The target is ribosomal RNA large subunit methyltransferase H, from the Terrabacteria group.

Target sequence: MQLILLAVGRLKERYWREAQAEYAKRLSGTVQLEIREVEDEPAPDSASDAQRLAALDREASRLERHLRDRDGLVVLDIAGRMLSSEQWSGEYTRLLQSGFGRLVFIVGGSYGLHPRLLARADLRWSFGPATFPHQLARIMVLEQIYRGIRIASGAPYHK

Starting binder sequence: SEEQRAYIAMLKELLEILKENLPEEEFERRMAEKRAEAAADPVKLKAFEEAEFNARLLEPIDGEPPDQRIPLLARVLDEMDQ

Folding the sequences together gives this model.
């Protein structure tokens, strides 16, 4: 199964890029993973709701150019489902059995994702109500993909 | 923000506990101690509960060697505070 991590923005600091590369290396022995970035739309923290939505609209257009009709979409959304690693592994397995050509994991920028991408999602996934830096969300996605595969393959999992 | 700083600080503390690779009973005892320490301060308690959820997503998978992922994440969080 081909997996794509499709993220808004670049990782500005070397430590983010090193972390992402290490997780990608770990996954490369198990799945085909491709990481793609689209340009963010910078907006000040004081931006109005309308300005934020317009920025999200432009980011969504860039993200949509990477999507195909038969993609399974997993989007990061603070209002989405909070899942344990076991619950995530179950959802991952379900998605693999749903006939999608690819699974695409979408990570938004500082303002999240446009509502139309949330509405299109096959799973809206949350890492909790805390405000995550979007770079950390990327790393957590990669970690949970790895754990979900390990759990699904019947690897020993001890809590 | 003050809430975000409290969350990041707490997550760093919980990652340090994860790095010790403790037996499950001892890990749970350490987590209960952290909750008790935070209990009187609503900001810290919220930070603990949110960070605990994330820390448990990072618990070692049985049968794996000690995991470089936890030290890497801890370093990243330290650099964010700079």
């Amino acid at each position: 199964m081909q997996l794509i991590l499709l993220a808004v923005g670049r990782l500005k600091e070397r430590y983010w890029r090193e972390a992402q590369a290490e997780y990608a290396k770990r996954l490369s022995g198990t799945v085909q993973l491709e990481i793609r970035e689209v340009e963010d739309e910078p907006a000040p923290d004081s931006a109005s709701d309308a300005q934020r939505l317009a920025a999200l609209d432009r980011e969504a257009s860039r993200l949509e150019r990477h999507l195909r009709d038969r993609d399974g979409l997993v989007v990061l959304d603070i209002a989405g489902r909070m899942l344990s690693s076991e619950q995530w592994s179950g959802e991952y397995t379900r998605l693999l059995q749903s006939g999608f050509g690819r699974l695409v994991f979408i990570v938004g920028g500082s303002y999240g994702l446009h509502p139309r991408l949330l509405a299109r999602a096959d799973l809206r996934w949350s890492f909790g109500p805390a405000t995550f830096p979007h770079q950390l969300a990327r790393i957590m996605v990669l970690e949970q993909i790895y754990r979900g595969i390990r759990i699904a393959s019947g690897a020993p999992y001890h809590k | 923000s003050e809430e975000q700083r409290a969350y990041i600080a707490m997550l760093k503390e919980l990652l340090e506990i994860l790095k010790e690779n403790l037996p499950e009973e001892e890990f749970e005892r350490r987590m209960a101690e952290k909750r008790a320490e935070a209990a009187a301060d609503p900001v810290k308690l919220k930070a603990f509960e949110e960070a605990e959820f994330n820390a448990r997503l990072l618990e070692p998978i049985d049968g794996e060697p000690p995991d470089q992922r936890i030290p890497l994440l801890a370093r990243v969080l330290d650099e964010m505070d700079q």

All structures and binding effects described here are predicted by computer, not measured in a laboratory.

Q: In the binder's first helix, Y7 rests against target A130 and F132. What does Y7->F do?

A: It is predicted to strengthen binding. F7 keeps both contacts, while binder I8 and L77 now reach target P133 and L136, respectively. This nonpolar patch probably suits a ring without a hydroxyl. The variant becomes the parent, the design on which further substitutions are made.

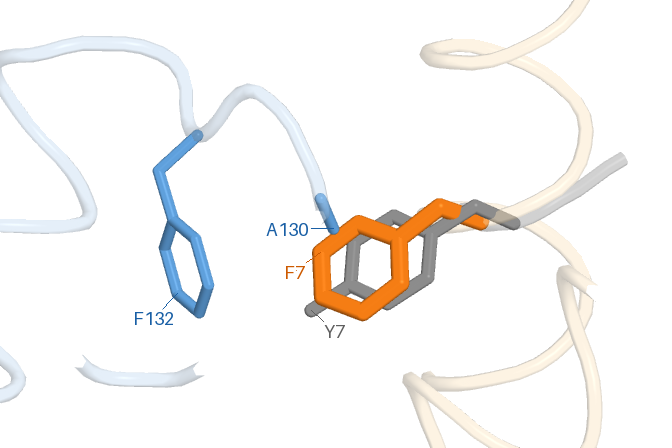
Y7->F, with the old side chain in gray, the new one in orange and target A130 and F132 in blue. Dashes in these pictures mark polar contacts in a single prediction; the text counts only contacts that most of the models share.

Q: Binder L58, in helix 3, lies against target M140 and E143. How does L58->K fare?

A: Predicted binding is far weaker, and the parent stays. K58 forms a salt bridge with E143 but leaves M140, and binder R69 loses its own bridge to E143. The lysine seems to give up hydrophobic packing merely to replace an existing charge pair.

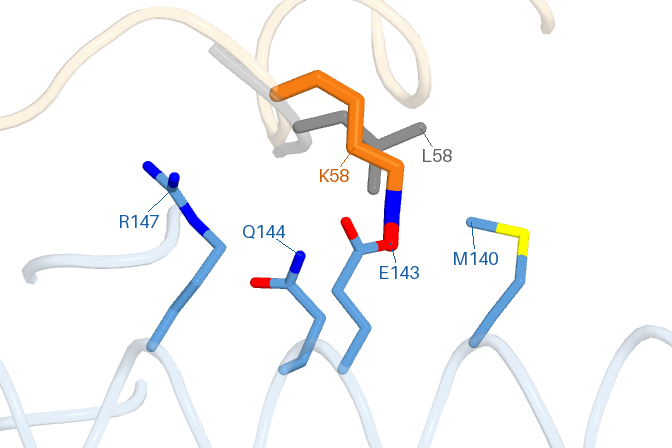
L58->K beside target M140, E143, Q144 and R147.

Q: What about L58->W together with D62->T, at a binder loop residue that touches target P156 and Y157?

A: The pair is predicted to be damaging and is dropped. W58 retains target M140 and E143, while T62 keeps only P156. Either the bulkier ring or the lost loop contact could be responsible.

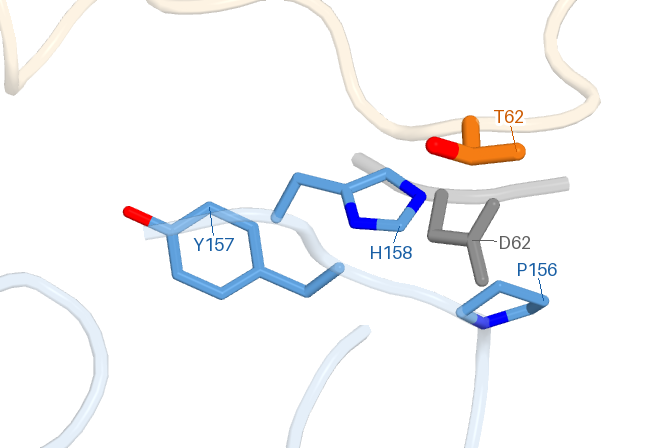
D62->T near target P156, Y157 and H158.

Q: Binder L11, in helix 1, grazes target L136. Binder R69, in helix 4, touches target Y23 and Y146 and pairs with E143, but sits near the positive R26 and R147. What follows from L11->F with R69->N?

A: Binding is predicted to strengthen, and both substitutions enter the parent. F11 settles against L136, and N69 touches Y23 with a backbone hydrogen bond to it. Fuller packing and relief of charge repulsion are both plausible reasons, and this variant cannot separate them.

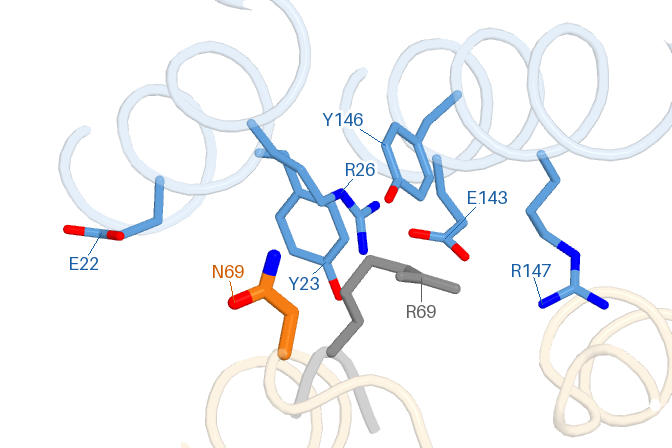
R69->N among target Y23, R26, E143 and R147.

Q: Binder I8, in helix 1, contacts target P133, and binder F53, in helix 3, contacts target M82, L83 and F127. What happens with I8->Y and F53->W?

A: The variant is predicted to weaken binding and is set aside. Y8 still meets P133, but W53 loses F127, and binder Q4 loses its hydrogen bond to the backbone of target T131. One or both larger side chains may fit less well.

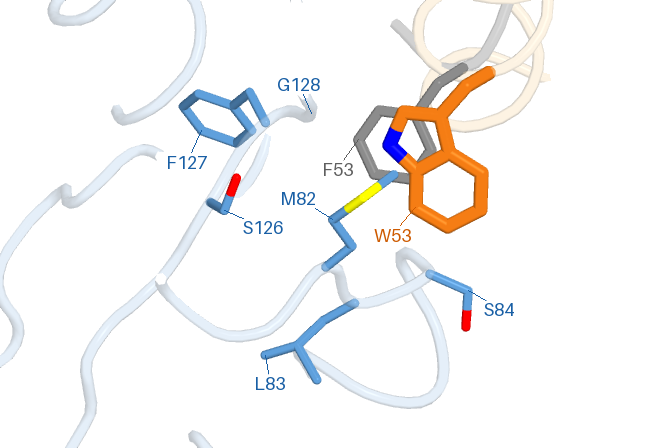
F53->W beside target M82, L83 and F127.

Q: Binder loop residue E64 forms a salt bridge with target R150, while L77, in helix 4, only brushes target W16. What comes of E64->N with L77->R?

A: A large loss of binding is predicted, so neither is kept. Neither new residue holds a steady target contact, and the binder shifts position. Losing the salt bridge may matter, as may putting a charge where leucine was.

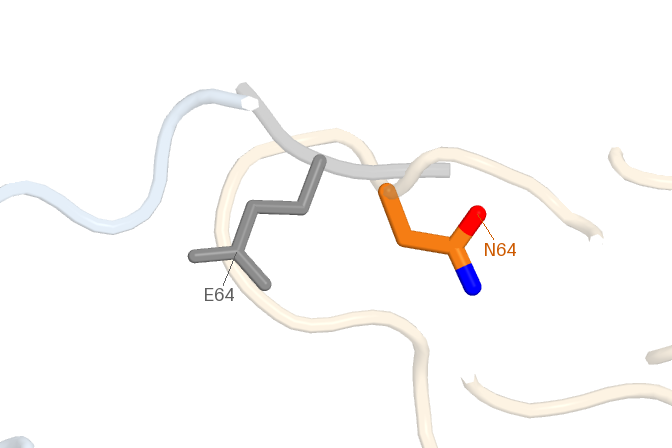
E64->N, with the old binder overlaid on the new pose and no target residue near enough to draw.

Q: In helix 4, binder L72 nestles against target A19, E22 and Y23. How does L72->F compare?

A: It is predicted to be damaging, and leucine stays. F72 meets target E18 and A19 instead, and binder N69 loses its hydrogen bond to Y23. The ring apparently cannot occupy the leucine's place.

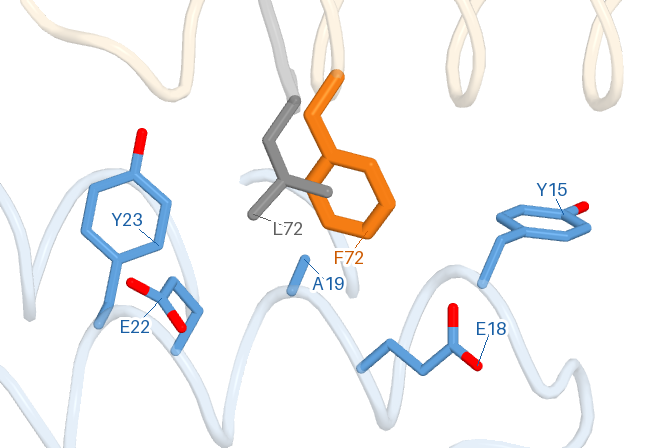
L72->F near target E18, A19, E22 and Y23.

Q: In the parent, binder D62 touches target P156 and binder N69 touches target Y23. What do D62->I and N69->L do together?

A: They are predicted to weaken binding, leaving the parent unchanged. The pose shifts: L69 lies against target I139, M140 and E143, while I62 hardly reaches target K159. The cost may lie in removing the aspartate or in the rearrangement, which also parts binder Q4 from target T131.

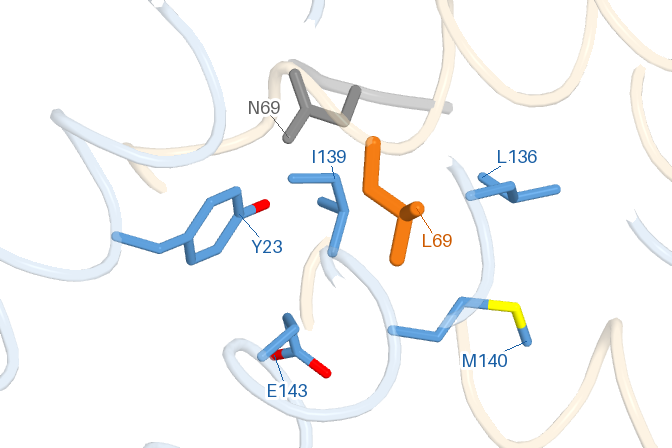
N69->L near target Y23, I139, M140 and E143, with the old binder overlaid on the new pose.

Q: Binder L57, in helix 3, contacts target S84, F127, M140 and Q144, and its backbone hydrogen-bonds to Q144 and R147. What is the effect of L57->R?

A: Weaker binding is predicted, and L57 is retained. R57 preserves the backbone bonds but packs only against Q144. A charged side chain is probably a poor match for the nonpolar F127 and M140.

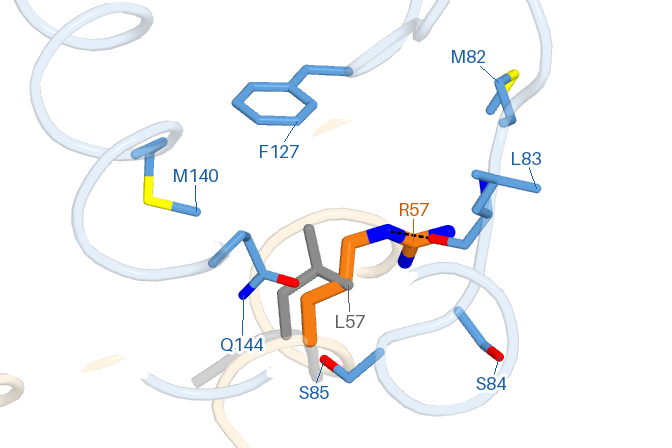
L57->R among target S84, F127, M140 and Q144.

Q: At the binder's N terminus, S1 makes only glancing contact with target T131. Does S1->A matter?

A: It is predicted to be damaging and is not adopted. A1 has no stable target contact, and far along the chain, binder D67 switches its salt bridge from target R26 to R147. The contacts offer no clear explanation.

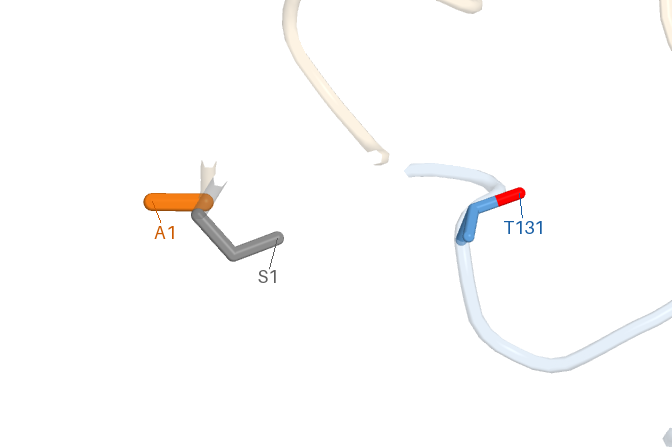
S1->A beside target T131.

Q: Binder N54, in helix 3, hydrogen-bonds to the backbone of target F127 and touches F132. Binder E79, in helix 4, leans on target Y15. What about N54->H with E79->D?

A: This pair is predicted to weaken binding, so the parent stands. Both residues keep their contacts, and H54 adds packing against F127, but binder Q4 lets go of target T131. The cost may be indirect, since the local contacts do not account for it.

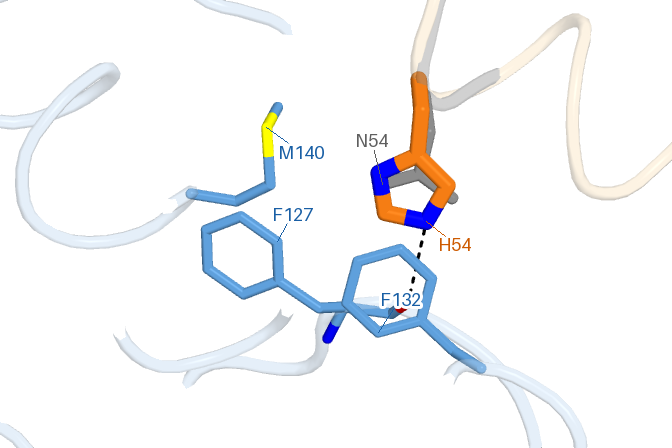
N54->H near target F127, F132 and M140.

Q: What if binder D62, in the loop against target P156, changes alone, as D62->G?

A: Predicted binding weakens, and aspartate stays. G62 makes no lasting contact with the target. Glycine probably costs the packing against P156 and may also loosen the loop.

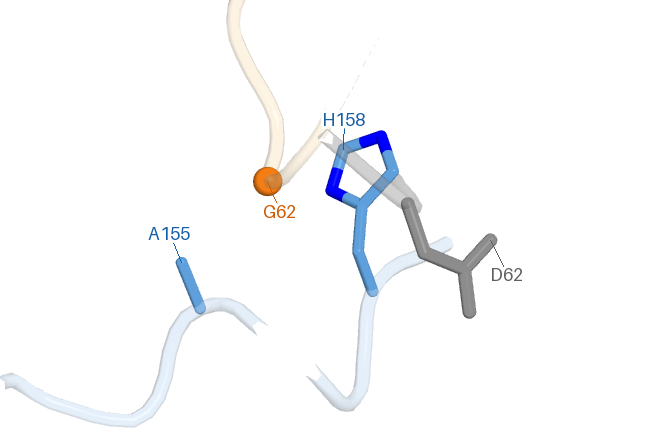
D62->G near target A155 and H158, with the old binder overlaid on the new pose.

Q: Binder F7 now touches target F132 and P133, and binder F53 still meets target M82, L83 and F127. How do F7->W and F53->M fare?

A: They are predicted to be tolerated, with binding about unchanged, and the parent is kept. W7 contacts target A130, F132 and L136, and M53 contacts target M82 and P129, while binder L57 loses some packing. Gains and losses may cancel, or both substitutions may be nearly neutral.

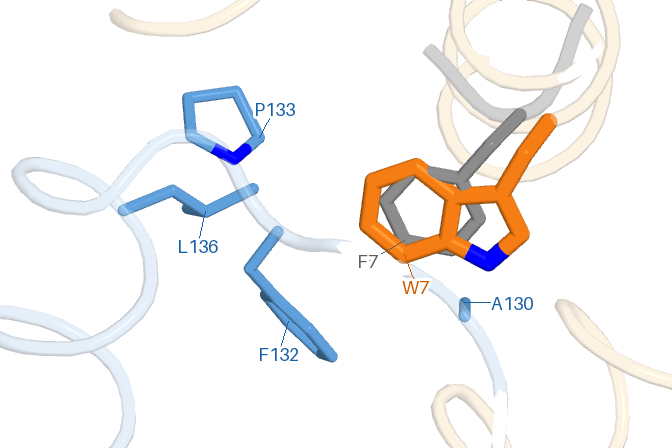
F7->W beside target A130, F132, P133 and L136.

Q: Binder E24, in helix 2, has no steady partner on the target, and binder N69 rests on target Y23. What results from E24->R with N69->L?

A: The combination is predicted to be advantageous and becomes the parent. In a shifted pose, R24 packs against target H158 and K159 and hydrogen-bonds to their backbones, and binder L22 also bonds to H158. L69 again meets target I139, M140 and E143. Because N69->L fared worse alongside D62->I, the gain may come from R24 engaging the target's C terminus or from keeping D62 with L69. Neither substitution is tested alone.

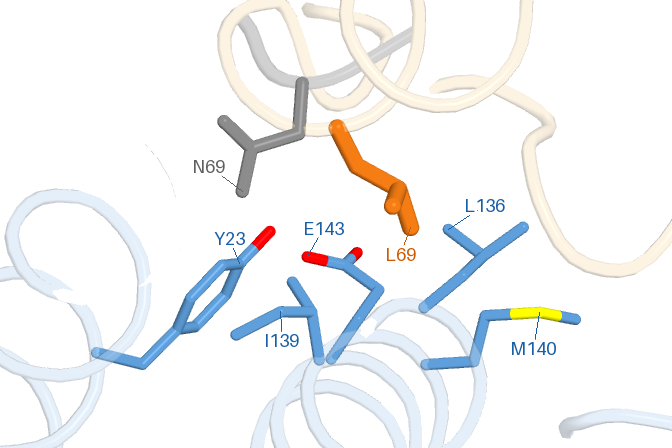
N69->L among target Y23, L136, I139, M140 and E143, with the old binder superimposed on the new pose.

Q: Binder F7 now sits on target A130 and F132, and binder F27, in helix 2, on target H158. What do F7->I and F27->V do?

A: They are predicted to be severely damaging and are discarded. I7 keeps only A130, V27 has no steady contact, and the pose moves, costing binder L22 and R24 contacts with the target's C terminus. The smaller side chains probably cannot span the gaps that the rings filled, though their separate effects are unknown.

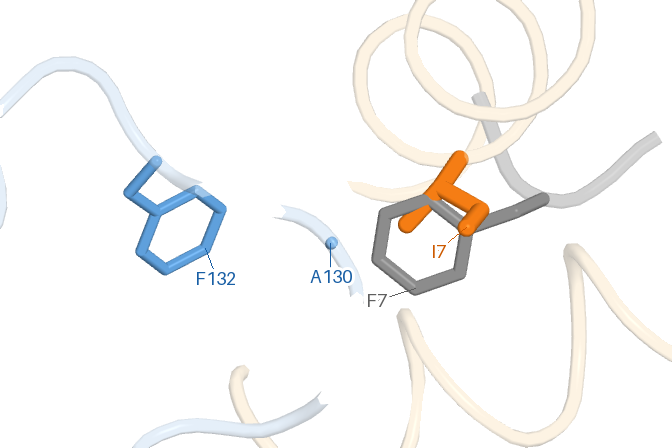
F7->I beside target A130 and F132.

The best design therefore carries Y7->F, L11->F, E24->R and R69->L, the last by way of asparagine. It is predicted to bind far more strongly than the starting binder, with a confidently modelled interface.

Final binder sequence: SEEQRAFIAMFKELLEILKENLPREEFERRMAEKRAEAAADPVKLKAFEEAEFNARLLEPIDGEPPDQLIPLLARVLDEMDQ

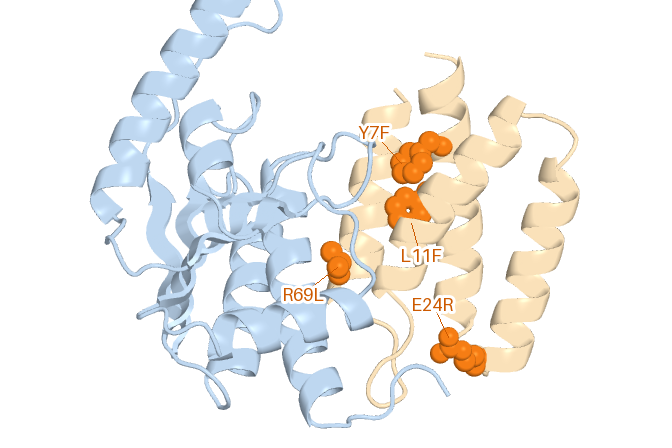
The final complex, with the target in pale blue, the binder in pale orange and side chains that differ from the start as orange spheres.

Against this target, the predictions favor a hydrophobic center: phenylalanines at binder positions 7 and 11 against target F132, binder F53 and L57 around target F127, and binder L69 against target I139 and M140. They also favor keeping leucine at binder positions 58 and 72. Toward the target's C terminus, they favor binder R24 and F27 beside target H158, and binder D62, which in the final model forms a salt bridge with target R150. The support for positions 11, 24, 27, 53 and 69 comes only from paired substitutions.

The predictions argue against a positive charge at binder position 57 or 58, phenylalanine at 72, glycine at 62 and alanine at 1. They weigh heavily against shrinking F7 and F27 together, and against combining E64->N with L77->R.